Designing a minibinder against a ferritin-like protein

The starting binder covered a surface rich in lysine and arginine, spanning helices and a loop of a ferritin-like domain-containing protein from Acidobacteriota. Its two helices met that surface largely with acidic side chains. All structures and outcomes here were computed, by comparing predicted interfaces, and none was measured.

Target sequence: MSVTTARALLMDELKNIYSAEKQAVRAYPRLTKAADSGELREAMQEHLEQTQAQVERLERVFERLDARASGKTCEGMRGLLEEAATQAQQIDGGPVRDAALIGALQRIEHYEIAAYGTAATMASLMGEPEIKDLLGQSLQEEKDADEKLTQVAESVNRDALAAGEGMEEEAEEEEQPASRSRRRKAA

Starting binder, 66 residues: SDEEALEDFINSVEDALDSFELFLKVYFELSDGPLSEEDKQEIRDLGKYFVEDLEEAIDFYVNYLQ

Co-folded model of the target and the binder:
């Protein structure tokens, strides 16, 4: 790797984002199937379409830089997607899994917010306003997606908490039918 | 430069291998039973991503040789 100039660093960042977006496009359909909340599924389906458009937008960025679109494997995104998939596999379906998925997806969005923000700032400082605007559009889409997930999380997390409380109440009733207040010795 | 072209080729091969691995993993997971039409479409979509990545790698290879 010969990243010795600001332009080379921007190119390296763009190649990483390109890899990250292509990885996300491939992984999102199966992650979406793991979501039980209709609101979460809808948000994920909408964002997949945005991500596909973001891949095409990056190809336009590369064209404006007189470069061929090329990915450089983004290990950060690979790890984030792998963790999301692992949680989807290990947690039983329902609102608890949905809550875990939202957390994993928001980490992905914040990774992309940082990446696009860095790249857009570099493009601006290098006198590339058209590239800055293209990257800024994708940056705003990631911010909006993160905000949408926070909104979905409010109801999903409430449902996850309620599901846990119901299971705890059932276990207490089976083990000890008598009142559980200050009477630890009651039978 | 020749070094950059080689790097682009190697990276595109890695990308194709990643998409192929995902394609195979999903195919074998779904093939445990009868494939629905939705399953078949998912397999086709993943296969398409792999073919696109492979075509990109071939294109970089040709440009590297020129």
């Amino acid at each position: 790797m010969s990243v010795t100039t600001a332009r080379a660093l921007l190119m390296d960042e763009l190649k990483n984002i390109y890899s990250a977006e292509k990885q996300a496009v491939r992984a999102y359909p199966r992650l979406t199937k793991a979501a039980d909340s209709g609101e979460l599924r809808e948000a994920m389906q909408e964002h997949l379409e945005q991500t596909q458009a973001q891949v095409e937008r990056l190809e336009r960025v590369f064209e404006r830089l007189d470069a061929r679109a090329s990915g450089k494997t983004c290990e950060g995104m690979r790890g984030l997607l792998e963790e999301a998939a692992t949680q989807a596999q290990q947690i039983d379906g329902g609102p608890v899994r949905d809550a875990a998925l939202i957390g994993a997806l928001q980490r992905i969005e914040h990774y992309e917010i940082a990446a696009y923000g860095t790249a857009a700032t570099m493009a601006s400082l290098m006198g590339e306003p058209e590239i800055k605007d293209l990257l800024g559009q994708s940056l705003q889409e990631e911010k909006d997606a993160d905000e949408k997930l926070t909104q979905v999380a409010e109801s999903v997390n409430r449902d996850a908490l309620a599901a846990g409380e119901g299971m705890e109440e059932e276990a207490e009733e089976e083990e000890q039918p008598a009142s559980r207040s200050r009477r630890r010795k009651a039978a | 430069s020749d070094e950059e072209a080689l790097e682009d080729f190697i990276n595109s091969v890695e990308d194709a291998l990643d998409s192929f691995e995902l394609f195979l993993k999903v195919y074998f997971e779904l093939s445990d039973g009868p494939l629905s039409e939705e399953d078949k479409q998912e397999i086709r979509d993943l296969g398409k991503y792999f073919v696109e990545d492979l075509e990109e790698a071939i294109d970089f290879y040709v440009n590297y040789l020129q």

Round 1. Ser19Gln + Glu29Lys ranked far higher and became the running best. The pose shifted. Binder position 29 traded a salt bridge with target Arg30 for packing against Ala85 and Gln89 and a hydrogen bond to Thr86, while Gln19 reached target Gln23 and hydrogen-bonded to Arg26. Other salt bridges disappeared, suggesting that the new fit mattered more than charge pairing alone.

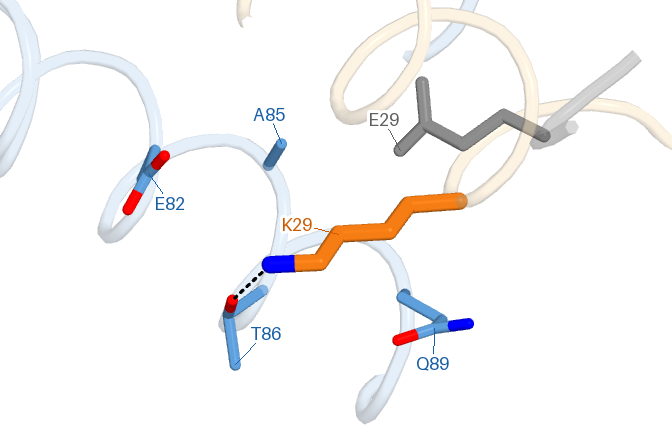
Glu29Lys near target Glu82, Ala85, Thr86 and Gln89, with the old binder laid onto the new pose (old side chain gray, new orange, target blue). Throughout, dashed lines are the polar contacts of just the one model drawn; only those that persist from model to model count as bonds in the text.

Round 2. Ser12Asn + Phe60Leu ranked lower. Both binder positions left target Arg68: Asn12 turned to Ser70 and the Gly71 backbone, and Leu60 only grazed Ala69. Losing a hydrogen bond and an aromatic partner for that arginine was the likely cost.

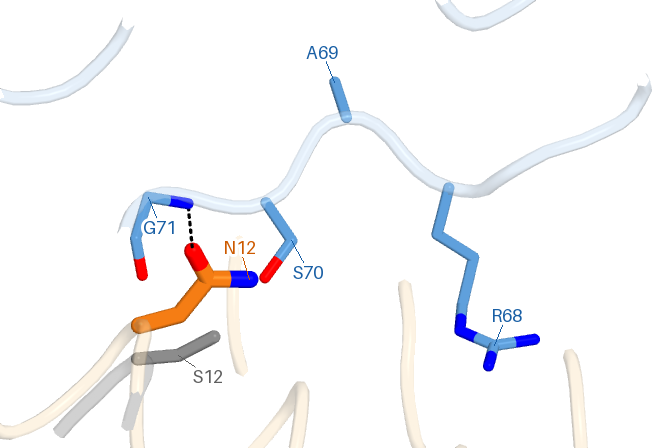
Ser12Asn beside target Arg68, Ser70 and Gly71.

Round 3. Asp8Glu + Val26Ile ranked higher, and both were carried forward. Binder Ile26 kept target Arg30 and Ala85 and exchanged Ala27 for Leu81, its extra carbon perhaps filling this partly nonpolar patch better. Glu8 retained the salt bridge to target Arg68 but lost Lys15 and Ser70.

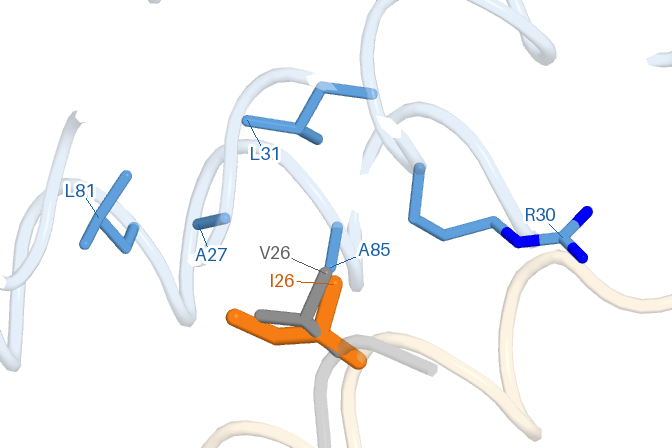
Val26Ile among target Ala27, Arg30, Leu81 and Ala85.

Round 4. Lys29Thr + Leu30Tyr fell far lower in rank. The shorter binder Thr29 lost the hydrogen bond to target Thr86. In the binder's loop, Tyr30 made new hydrogen bonds to target Lys33 and Arg97 but gave up Leu31, Ala85 and Gln89, so its ring may have been too large for leucine's place.

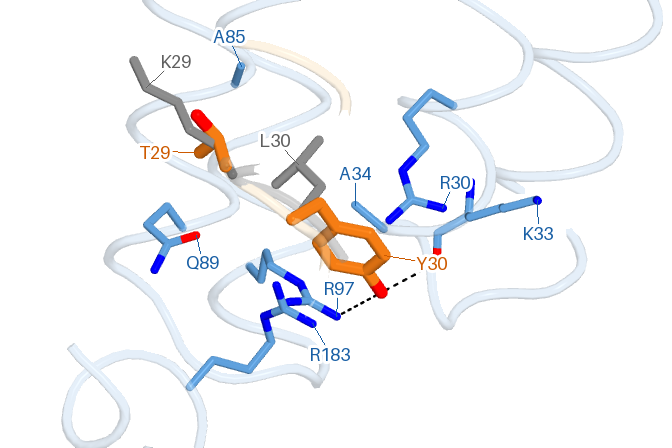
Lys29Thr + Leu30Tyr near target Lys33, Ala85, Gln89 and Arg97.

Round 5. Leu46Glu + Phe60Asp ranked lower. Binder Glu46 turned a marginal contact with target Arg26 into a salt bridge. Asp60 still lay against target Arg68 but formed no such bridge, and binder Ser12 lost its bond there. A ring may have suited that arginine better than another acid.

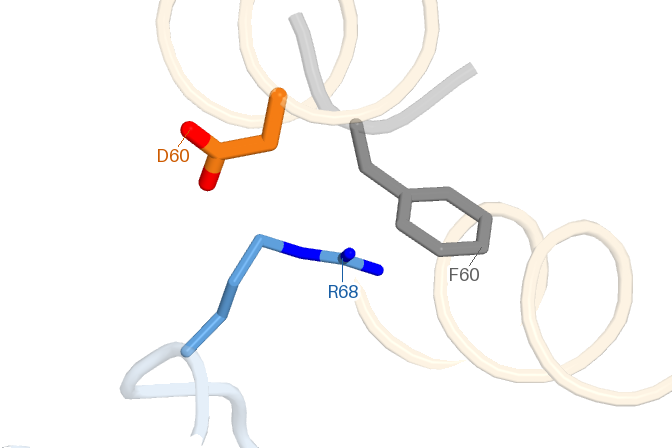
Phe60Asp beside target Arg68.

Round 6. Phe23Tyr + Leu30Val left the ranking about level and was not kept. Binder Tyr23 held target Gln23 and Arg26 but lost Ala27. Val30 stayed against target Arg30, Ala34 and Ala85, adding Lys33 while dropping Leu31, Ala88 and Gln89. The changes could have been neutral or offsetting.

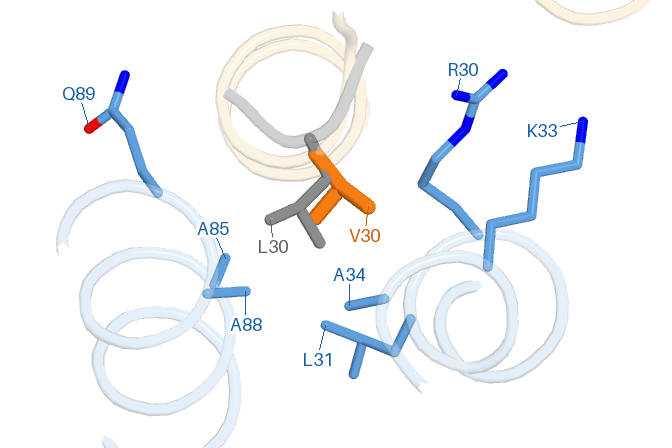
Leu30Val among target Arg30, Lys33, Ala34 and Ala85.

Round 7. With Asp18Leu + Glu42Trp the design ranked about the same, and the running best stood. Binder Leu18 preserved a backbone hydrogen bond to target Arg78 and added packing there and on Thr73. Trp42 replaced salt bridges to target Arg30 and Lys33 with packing on both and on Pro29, which may have compensated.

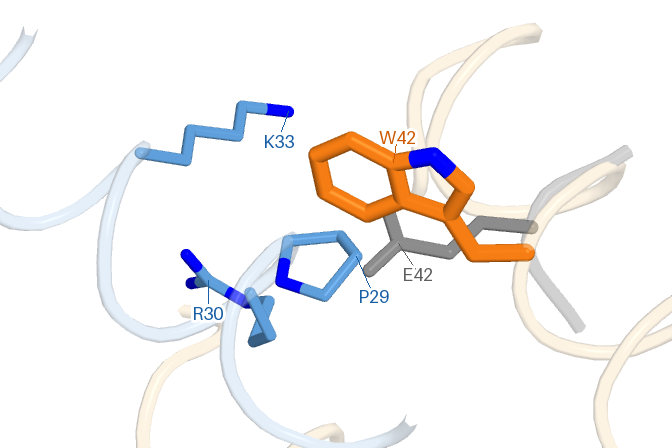
Glu42Trp against target Pro29, Arg30 and Lys33.

Round 8. Leu22Met + Glu42Ala ranked lower. Binder Met22 kept target Arg78 and swapped Glu82 for Gln23, Ala27 and Leu81. Ala42 made no lasting contact, so unlike tryptophan it offered nothing in place of the salt bridges, a plausible reason for the drop.

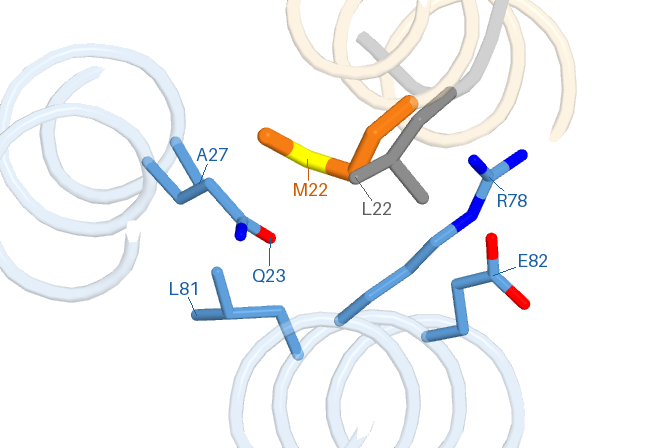
Leu22Met among target Gln23, Ala27, Arg78, Leu81 and Glu82.

Round 9. Gln19Tyr + Leu30Glu came out far lower. The pose moved, and binder Tyr19 left target Gln23 to pack and hydrogen-bond with Arg26. Glu30 lost all of leucine's steady contacts, probably because a carboxylate is costly to bury beside leucine and alanines.

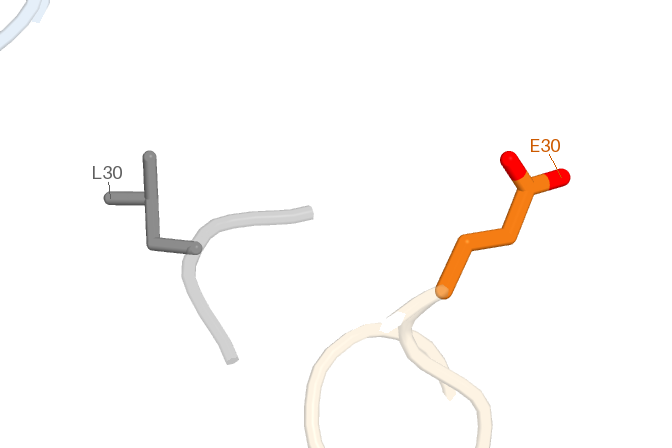
Leu30Glu, with the old binder laid onto the new pose and no target residue close enough to draw.

Round 10. Tyr27Phe + Leu30Tyr ranked lower. Binder Phe27 rested on target Arg30 as tyrosine had. Tyr30 gained hydrogen bonds involving backbone atoms, to target Arg30 and Ala84, but again lost Ala85 and Gln89, consistent with an awkward fit for a large ring.

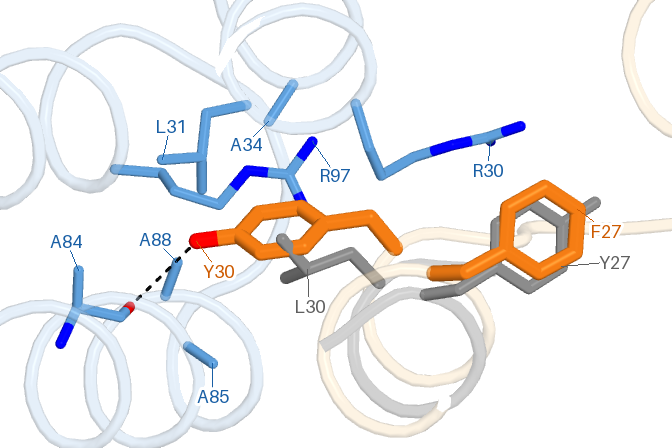
Tyr27Phe + Leu30Tyr near target Arg30, Leu31, Ala84 and Ala85.

Round 11. Tyr27Phe + Leu30Val ranked higher and became the running best. Binder Phe27 remained on target Arg30, while Val30 added a backbone hydrogen bond to it and packed as in round 6. Binder Ile26 gained target Leu31, and Glu52 paired with target Arg26. Only position 30 differed from round 10, so valine outranked tyrosine there, though its advantage over leucine was not isolated.

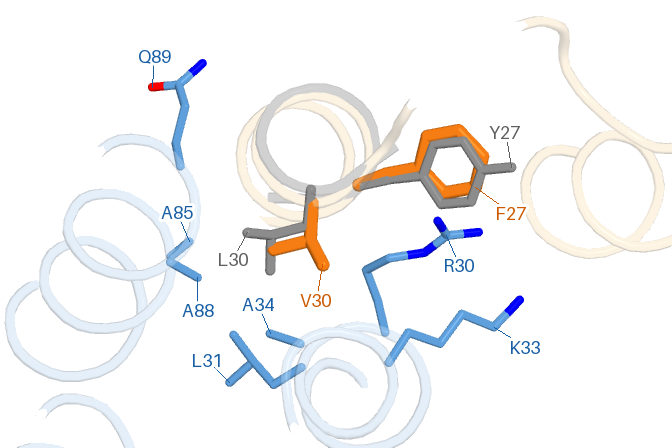
Tyr27Phe + Leu30Val near target Arg30, Lys33, Ala34 and Ala85.

Round 12. A lower rank followed Lys29Asn + Glu42Gln. Binder Asn29 kept target Ala85 and Gln89 but lost the Thr86 bond and the salt bridge that lysine by then made with Glu82. Gln42 hydrogen-bonded to target Pro29 and Arg30 instead of bridging to Arg30 and Lys33. Either lost charge could have been responsible.

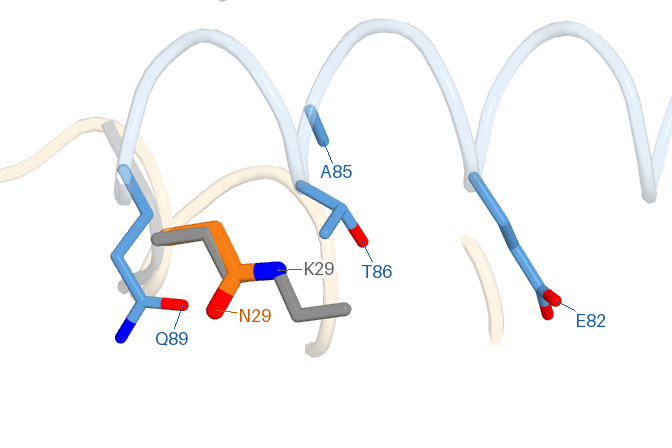
Lys29Asn near target Glu82, Ala85, Thr86 and Gln89.

Round 13. Phe27Tyr + Glu56Asp ranked lower. Binder Tyr27 still packed on target Arg30 and added a backbone hydrogen bond. Asp56 kept the salt bridge to target Arg68 and hydrogen-bonded to Ser70 rather than packing on it. These contacts did not explain the decline.

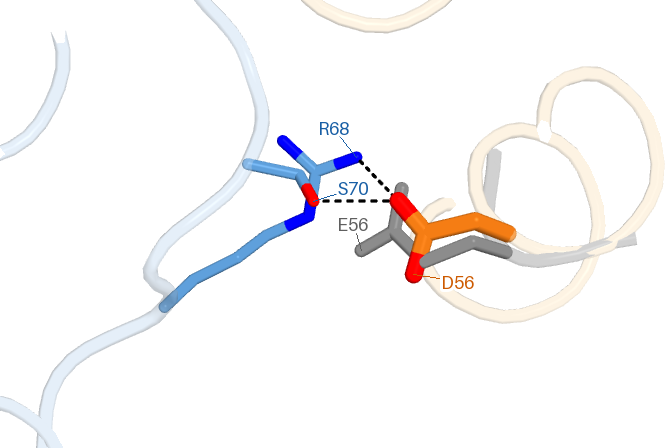
Glu56Asp beside target Arg68 and Ser70.

Round 14. Gln19Ser + Tyr49Val ranked far lower. Binder Gln19 had packed on target Gln23, and Tyr49 on target Arg26. With both shortened, the binder could not be placed reliably, hinting that at least one helped to seat it.

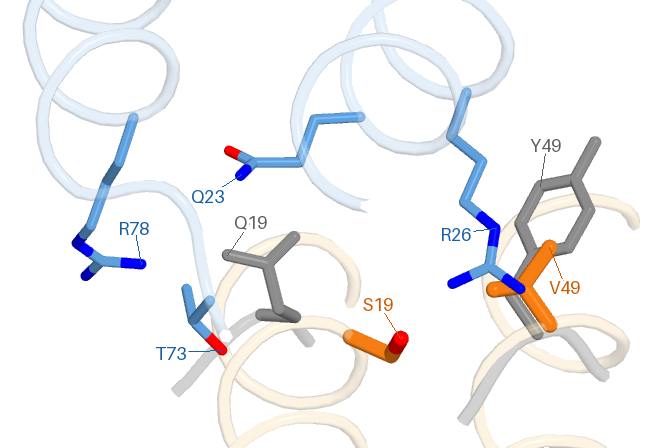
Gln19Ser + Tyr49Val laid onto the earlier pose, near target Gln23, Arg26, Thr73 and Arg78.

Round 15. Ser31Thr + Leu46Phe ranked lower. Binder Thr31 preserved the hydrogen bond to target Arg30, and Phe46 packed on target Arg26, which leucine had only brushed. However, binder Phe23 lost target Gln23, Arg26 and Ala27, possibly displaced by the new ring.

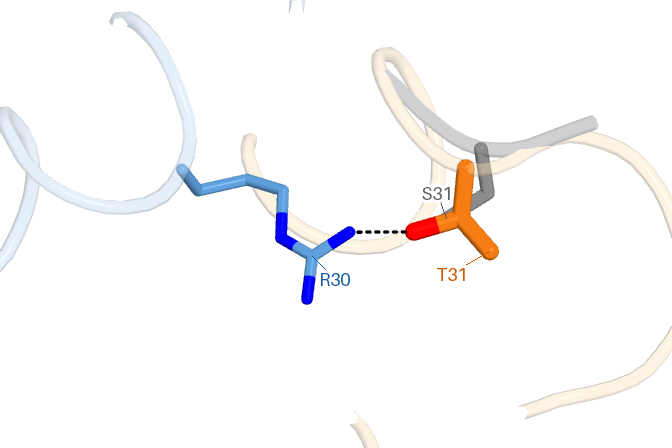
Ser31Thr beside target Arg30.

Round 16. Ile26Gln + Phe60Tyr dropped far lower. Binder Gln26 kept only target Ala85, losing Arg30, Leu31 and Leu81, whereas Tyr60 stayed on target Arg68 like phenylalanine. A polar amide in the nonpolar patch was the likelier cause.

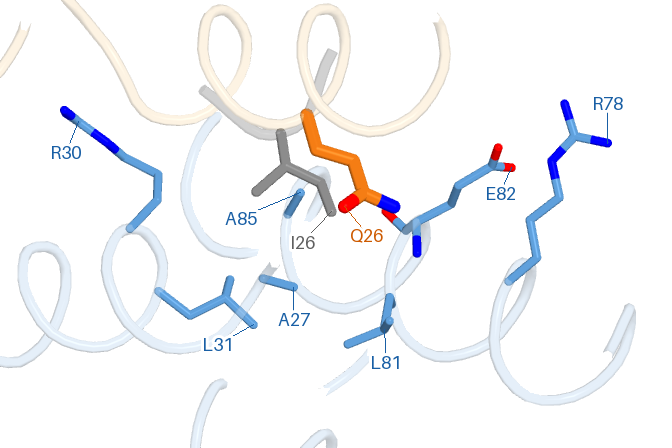
Ile26Gln near target Arg30, Leu31, Leu81 and Ala85.

The best design overall came from round 11 and carried Asp8Glu + Ser19Gln + Val26Ile + Tyr27Phe + Glu29Lys + Leu30Val. It ranked far higher than the start, with a confidently predicted interface.

Final binder: SDEEALEEFINSVEDALDQFELFLKIFFKVSDGPLSEEDKQEIRDLGKYFVEDLEEAIDFYVNYLQ

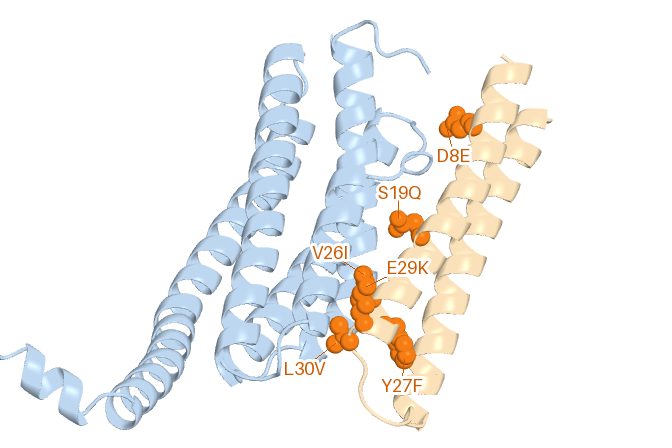
The final complex, target pale blue and binder pale orange, with side chains that differ from the start as orange spheres.

Since changes came in pairs, the preferences at single positions remain inferences. The predictions favored branched nonpolar side chains at the end of the binder's first helix: Ile26 against target Leu31, Leu81 and Ala85, and Val30 or Leu30 against Ala34 and Ala85. They also favored a long, positive side chain at binder position 29, reaching target Glu82 and Thr86, and Gln19 against target Gln23.

The target's arginines took both rings and polar partners. Target Arg26 was met by binder Phe23, Tyr49, Glu52 and Asp53, Arg30 by Phe27, Ser31, Asp39 and Glu42, and Arg68 by Glu8, Ser12, Glu56 and Phe60. The predictions argued against glutamine at binder position 26, tyrosine or glutamate at 30, shortening 29 or both 19 and 49, stripping 42 to alanine, and removing the ring at 60. Added salt bridges or hydrogen bonds did not reliably raise the rank when packing was lost.